Mutating a minibinder against Pseudomonas valyl-tRNA synthetase

The target is valyl-tRNA synthetase from Pseudomonas, or possibly one domain of it: MAHAHKTKNSAIALAVTFAFVYSNTSLAEPKFAIAGVGALSCGQYLRPPSVNKEMSDAMVVTWIQGYLSGTNTQRFMDSETSMKKQPDGETLTAFVDKYCRDHPLETVYQASMNLDQSY

The starting design is a minibinder of 67 residues: MSERDQRMARAVAERLIASGNEDADRGQVLQQVYLYAWQNGEPDITEDDVRAVVAEVRRILEEARAA

The site on the target combines nonpolar side chains, including Leu40, Met55, Met59 and Val60, with a loop running from Arg47 to Asn52. The binder meets it mainly through helix 2, using Leu30, Tyr34, Leu35, Trp38 and Gln39, while Glu47 on helix 3 rests against target Val51. All structures and outcomes here are computed predictions, and none has been measured in the laboratory. Every mutation is in the binder, and each mutant is built on and compared with the best design so far.

Mutant 1. Q: Does Tyr34 to Lys compromise predicted binding?
A: Yes, predicted binding is compromised, and the starting design stays. Tyr34 lies against target Val51, Asn52, Met55 and Met59, whereas the lysine mutant cannot be placed reliably. A positive charge probably suits this largely nonpolar patch poorly.

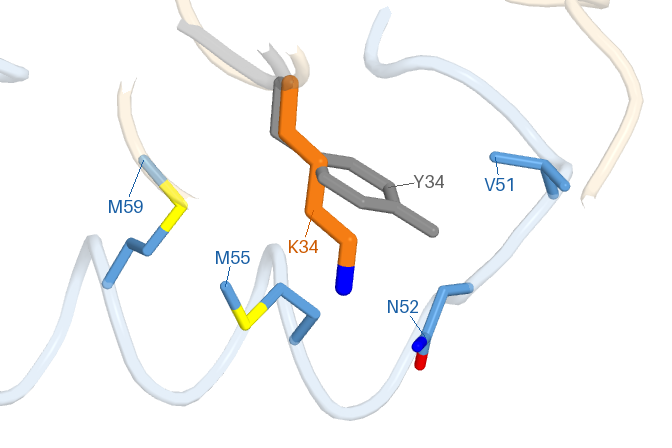
Tyr34 to Lys, laid onto the earlier pose, with the old side chain gray, the new one orange, and target Val51, Asn52, Met55 and Met59 blue. Here and below, any dashes link polar atoms that lie close in one sampled model; a bond that most other predictions lack is treated as absent in the text.

Mutant 2. Q: In which direction does Arg26 to Glu, on helix 2, shift predicted affinity?
A: Upward; affinity is expected to rise, and Glu26 is carried forward. Neither residue holds a steady contact with the target. However, binder Tyr34 now leans on target Pro49 and gains hydrogen bonds to the backbone of Pro49 and Val51. The charge reversal may act indirectly, by altering how the helix sits.

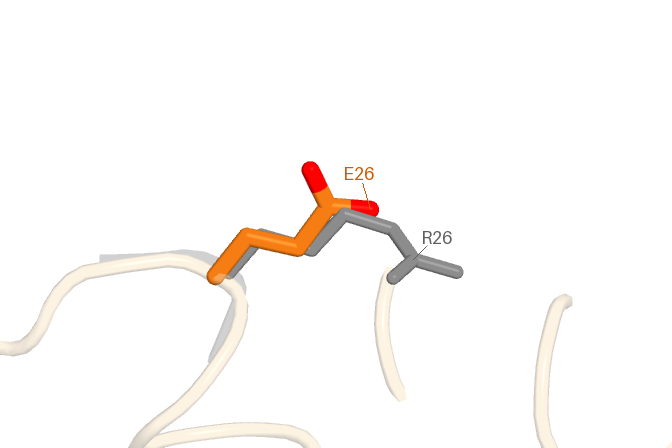
Arg26 to Glu, with no target residue near enough to draw.

Mutant 3. Q: Is the Tyr34 to Asn mutant likely to gain or lose affinity?
A: It is predicted to gain a great deal, and Asn34 is kept. Tyrosine spreads across the target's loop and both methionines, hydrogen bonding to the loop backbone and Ser56. Asparagine retains only the packing on target Met55 and the bond to Ser56. The lost contacts do not explain the gain, though a compact amide may fit more comfortably than a bulky ring.

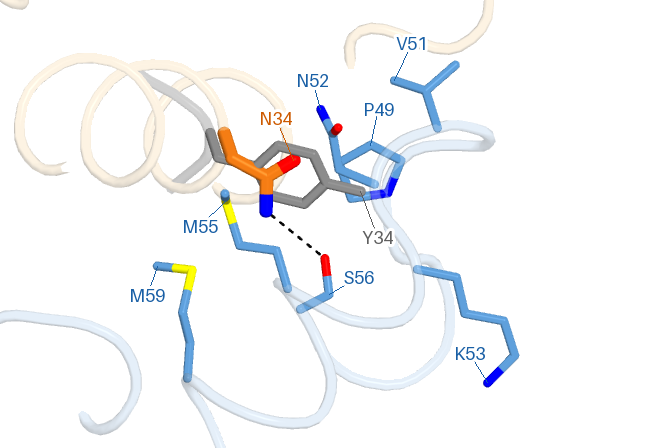
Tyr34 to Asn, with target residues including Pro49, Val51, Asn52, Met55 and Ser56.

Mutant 4. Q: How does Gln39 to Leu affect recognition of the target?
A: Predicted recognition suffers badly, so Gln39 stays. Both residues touch target Leu40 and hydrogen bond through their backbone to target Gln44. Leucine also reaches target Ala39, and binder Leu35 picks up target Met59. These added contacts leave the drop unexplained, but the position may prefer a polar side chain.

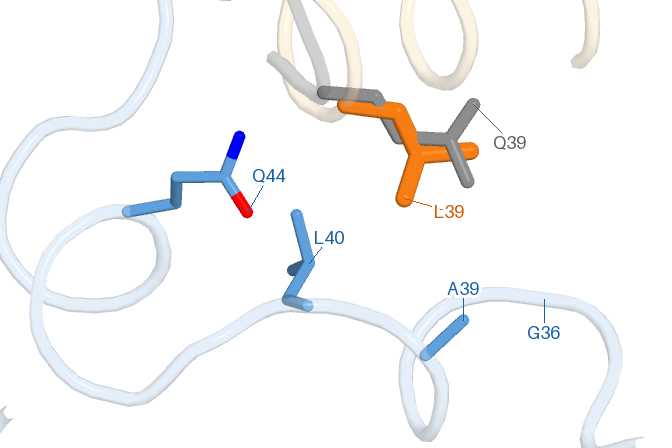
Gln39 to Leu, beside target Gly36, Ala39, Leu40 and Gln44.

Mutant 5. Q: Take Leu35 to Gln with Trp38 to Val: better binder, worse binder, or equivalent?
A: A far worse binder in the prediction, and neither mutation is kept. Leu35 covers target Gly36 and Val37. Trp38 nestles among target Leu40, Tyr45, Pro48, Pro49, Ser56 and Val60 and hydrogen bonds to the backbone of Gln44. The mutant has no dependable placement. Valine could hardly fill the space of a tryptophan, but the glutamine may be damaging too.

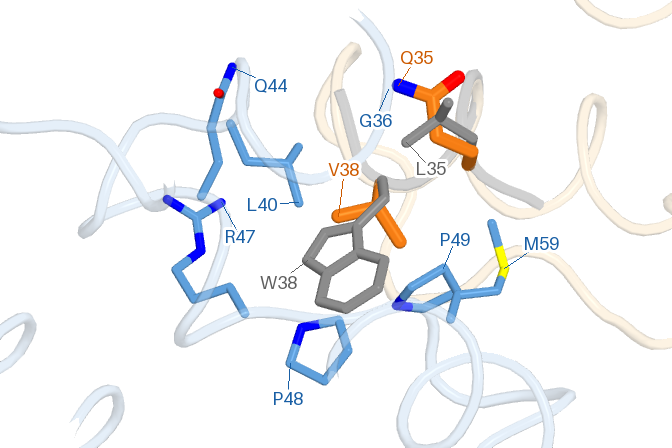
Leu35 to Gln and Trp38 to Val, laid onto the earlier pose, with target residues including Gly36, Leu40, Gln44 and Pro49.

Mutant 6. Q: Does Leu30 to Tyr, together with Gln31 to Ala, compromise binding?
A: Yes, modelled binding weakens, and both are dropped. On helix 2, Leu30 and Gln31 each press against target Met55. Tyr30 only grazes it, and Ala31 meets target Met59 instead. Loosening the hold on Met55 is a plausible cause, though the two mutations cannot be judged separately.

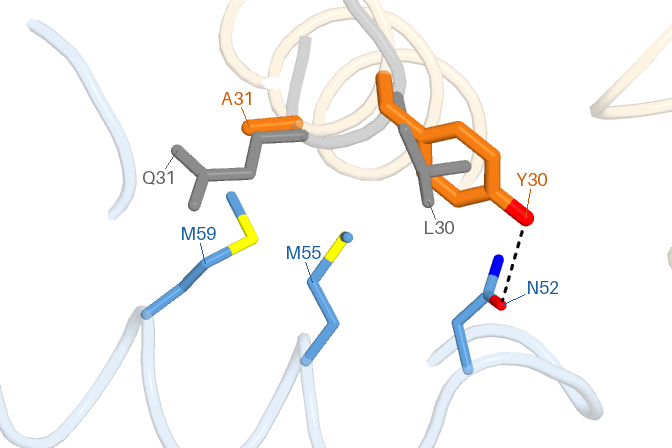
Leu30 to Tyr and Gln31 to Ala, near target Asn52, Met55 and Met59.

Mutant 7. Q: Which way does affinity move with Gln39 to Phe plus Pro43 to Met?
A: Downward; predicted affinity drops, and the pair is set aside. Phe39 keeps the glutamine's contacts and adds target Gly36 and Ala39, while binder Leu35 gains target Met59. In the binder's loop, Pro43 hardly reaches target Ser50, whereas Met43 hydrogen bonds to it through the backbone and lies against target Arg47. The richer contacts do not account for the result; losing a polar amide or a loop-stiffening proline might.

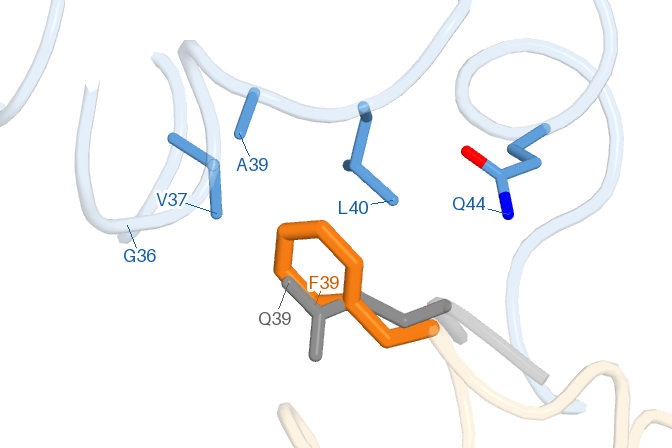
Gln39 to Phe, with target Gly36, Val37, Ala39, Leu40 and Gln44.

Mutant 8. Q: Should we expect Leu35 to Val to gain or lose affinity?
A: It is predicted to lose heavily, so Leu35 remains. Leucine reaches target Gly36 and Val37. Valine touches target Met59 instead, and binder Trp38 takes up the contact with Val37. Valine is shorter and, being branched near the backbone, less suited to a helix, and either property could matter.

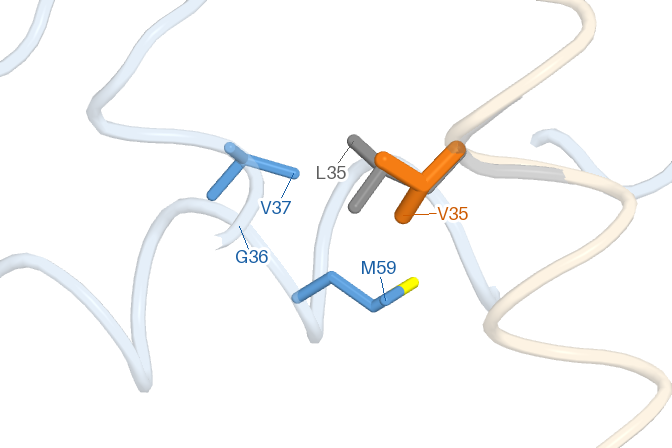
Leu35 to Val, near target Gly36, Val37 and Met59.

Mutant 9. Q: What does Asn34 to Thr do to recognition of the target?
A: Computed recognition suffers, and Asn34 stays. Asparagine hydrogen bonds to target Ser56 and touches Met55; threonine trades these for a bond to target Asn52 and contact with Met59. Being small and polar seems insufficient, and a compact residue here may also need to reach Ser56.

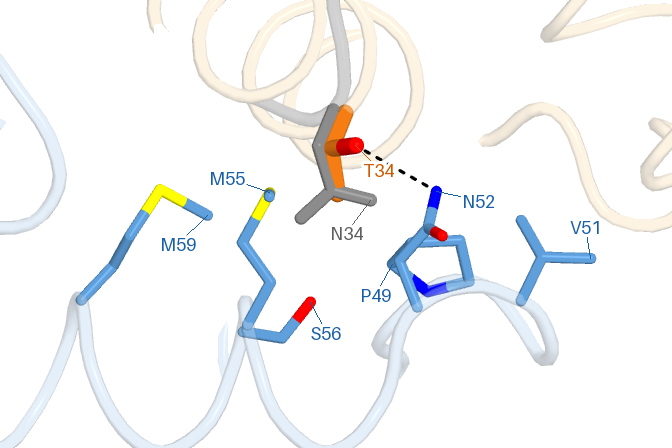
Asn34 to Thr, with target residues including Asn52, Met55, Ser56 and Met59.

Mutant 10. Q: Is the binder better, worse or equivalent with Asn34 to Gln and Gln39 to Trp?
A: It is predicted to be much worse, and both are discarded. No trustworthy bound arrangement emerges to replace the one in which Asn34 bonds to target Ser56 and Gln39 rests on target Leu40. Both new side chains are larger, so crowding at either position is possible.

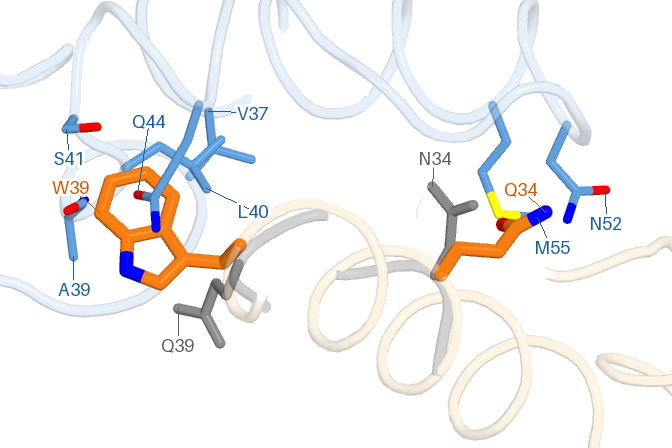
Asn34 to Gln and Gln39 to Trp, laid onto the earlier pose, with target residues including Leu40, Gln44, Asn52 and Met55.

Mutant 11. Q: Is binding compromised by Glu62 to Asp?
A: No, predicted binding is about the same, and the best design so far keeps Glu62. This helix 3 position has no lasting contact with the target in either form, so shortening the side chain while keeping its charge probably changes little.

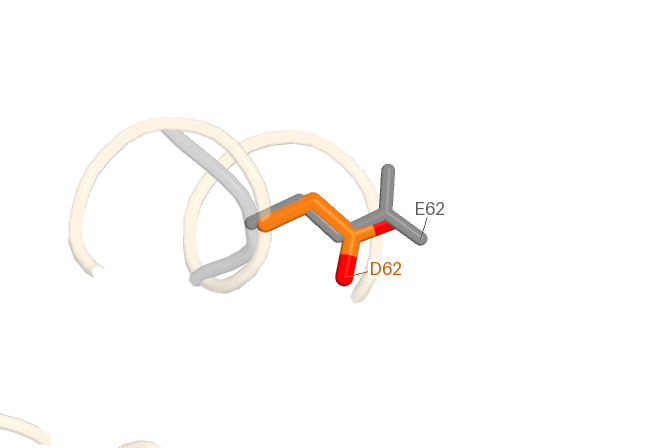
Glu62 to Asp, with no target residue close enough to show.

Mutant 12. Q: In which direction does Glu47 to Leu shift affinity?
A: Sharply downward in the prediction, so leucine is not adopted. Glu47 sits against target Val51, which might seem a natural partner for leucine, yet the mutant finds no convincing position on the target. That contact alone does not explain the loss. An acidic residue may help stabilise the start of helix 3.

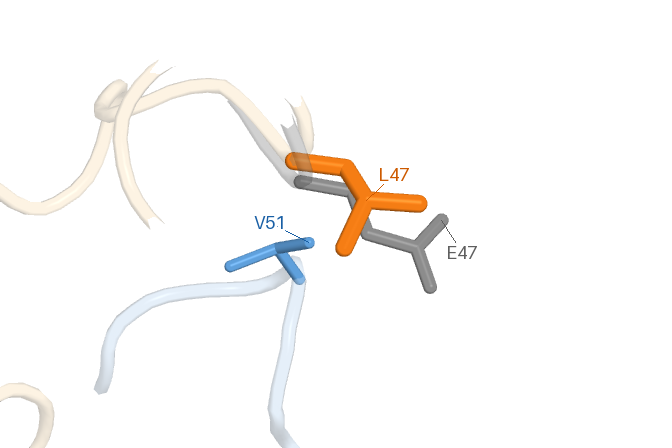
Glu47 to Leu, beside target Val51.

Mutant 13. Q: Is Leu35 to Gly likely to bring a gain or a loss of affinity?
A: A large loss is predicted, and Leu35 is retained. Glycine removes the side chain that covers target Gly36 and Val37, and the binder's placement becomes uncertain. Lost packing and a more flexible helix are both reasonable explanations.

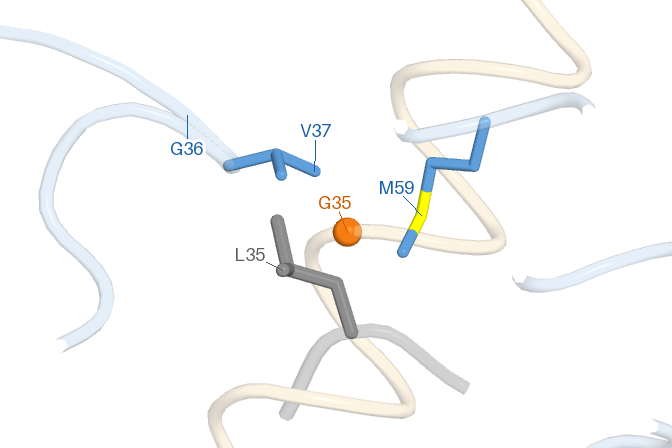
Leu35 to Gly, near target Gly36, Val37 and Met59.

Mutant 14. Q: How well does the binder recognise the target after Ile45 to Tyr and Thr46 to Leu?
A: Modelled recognition suffers greatly, and neither is kept. These loop residues only brush the target, Ile45 at Pro49, Ser50 and Val51, and Thr46 at Val51. Even so, the mutant lacks a reliable binding mode. One or both mutations may disturb the binder's own turn into helix 3.

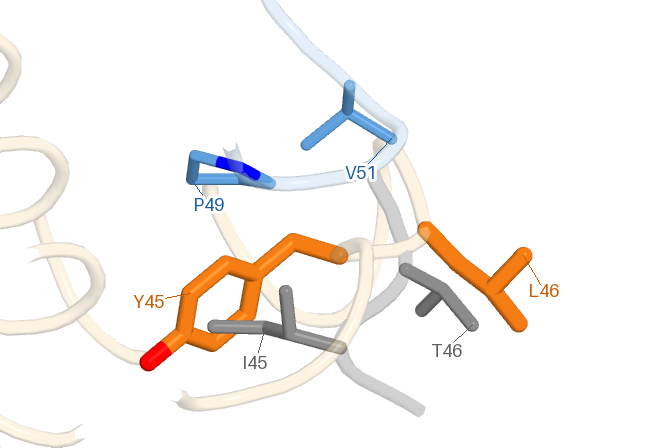
Ile45 to Tyr and Thr46 to Leu, laid onto the earlier pose, with target Pro49 and Val51.

Mutant 15. Q: Consider Ala37 to Ile with Glu47 to Asp: better binder, worse binder, or equivalent?
A: A better binder by prediction, and both are carried forward. On helix 2, Ala37 scarcely meets target Pro49, whereas Ile37 packs against its ring. Asp47 keeps the negative charge but gives up the packing on target Val51, only skimming it and Asn52. Binder Asn34 also gains a hydrogen bond to target Asn52 and contact with Met59. Filling the space beside Pro49 may help, but neither mutation is tested alone.

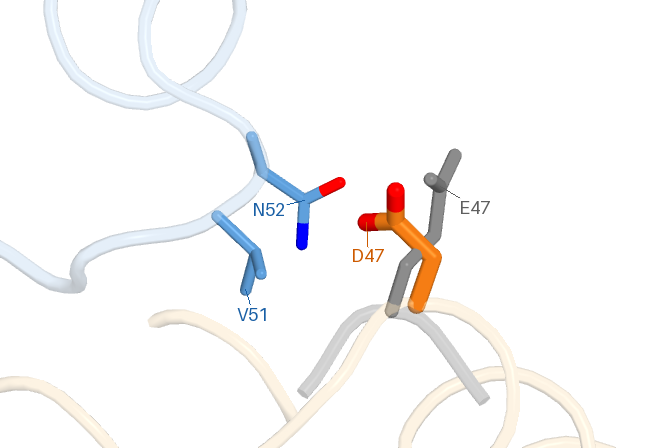
Glu47 to Asp, beside target Val51 and Asn52.

Mutant 16. Q: In this new background, does Leu35 to Val compromise binding?
A: Yes, predicted binding is severely compromised, and Leu35 stays. Leucine here lies on target Gly36 and Leu40, while valine makes only glancing contact with target Met59. Binder Gln31 and Asn34 also lose their hold on Met59, which suggests that Leu35 helps seat its neighbours on the helix.

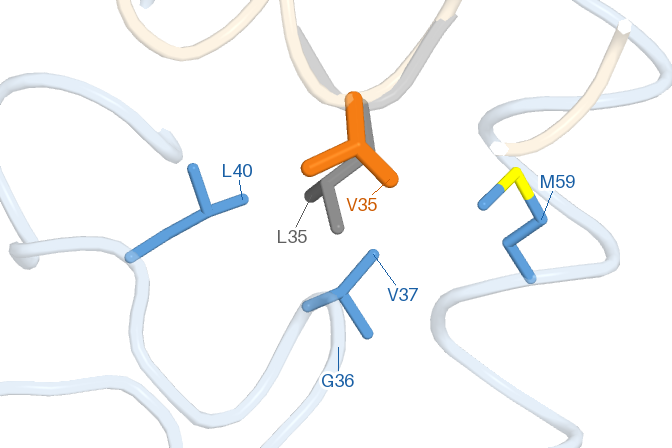
Leu35 to Val, with target Gly36, Val37, Leu40 and Met59.

The best design overall is mutant 15, which carries Arg26 to Glu, Tyr34 to Asn, Ala37 to Ile and Glu47 to Asp, and is predicted to bind far better than the start. Its sequence is: MSERDQRMARAVAERLIASGNEDADEGQVLQQVNLYIWQNGEPDITDDDVRAVVAEVRRILEEARAA

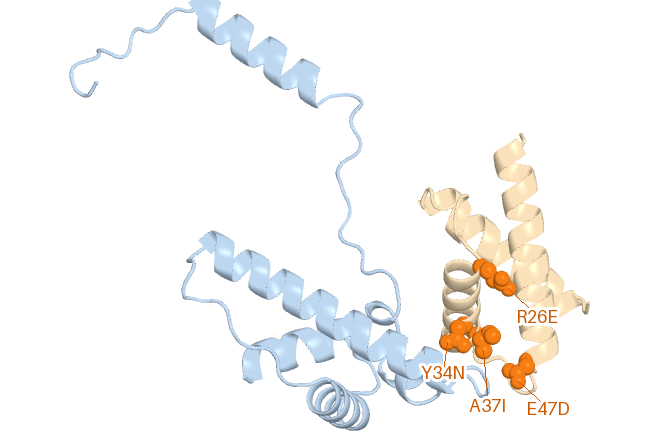
The whole final complex, with the target pale blue, the binder pale orange, and side chains that differ from the start as orange spheres.

What, then, does this target want from a binder? The predictions favor an interface carried by helix 2, with Trp38 set among target Leu40, Tyr45, Pro48, Pro49, Ser56 and Val60 and hydrogen bonded to the backbone of Gln44 and Tyr45. Around it, they favor leucine at 35 to reach target Gly36 and Leu40, a compact amide at 34 to bond with target Asn52 and Ser56, and polar glutamine at 39. Binder Leu30 and Gln31 cover the target's methionines. Ile37 against target Pro49 and the acidic Asp47 are favored as a pair, and Glu26 helps without steady contact.

The predictions argue against valine or glycine at binder position 35, lysine, tyrosine or threonine at 34, and leucine at 39 or 47. Shrinking Trp38, placing aromatic rings at 30 or 39, and altering the binder's loop also look risky, although each is seen only alongside another mutation. Extra contacts alone are a poor guide to predicted binding at this site.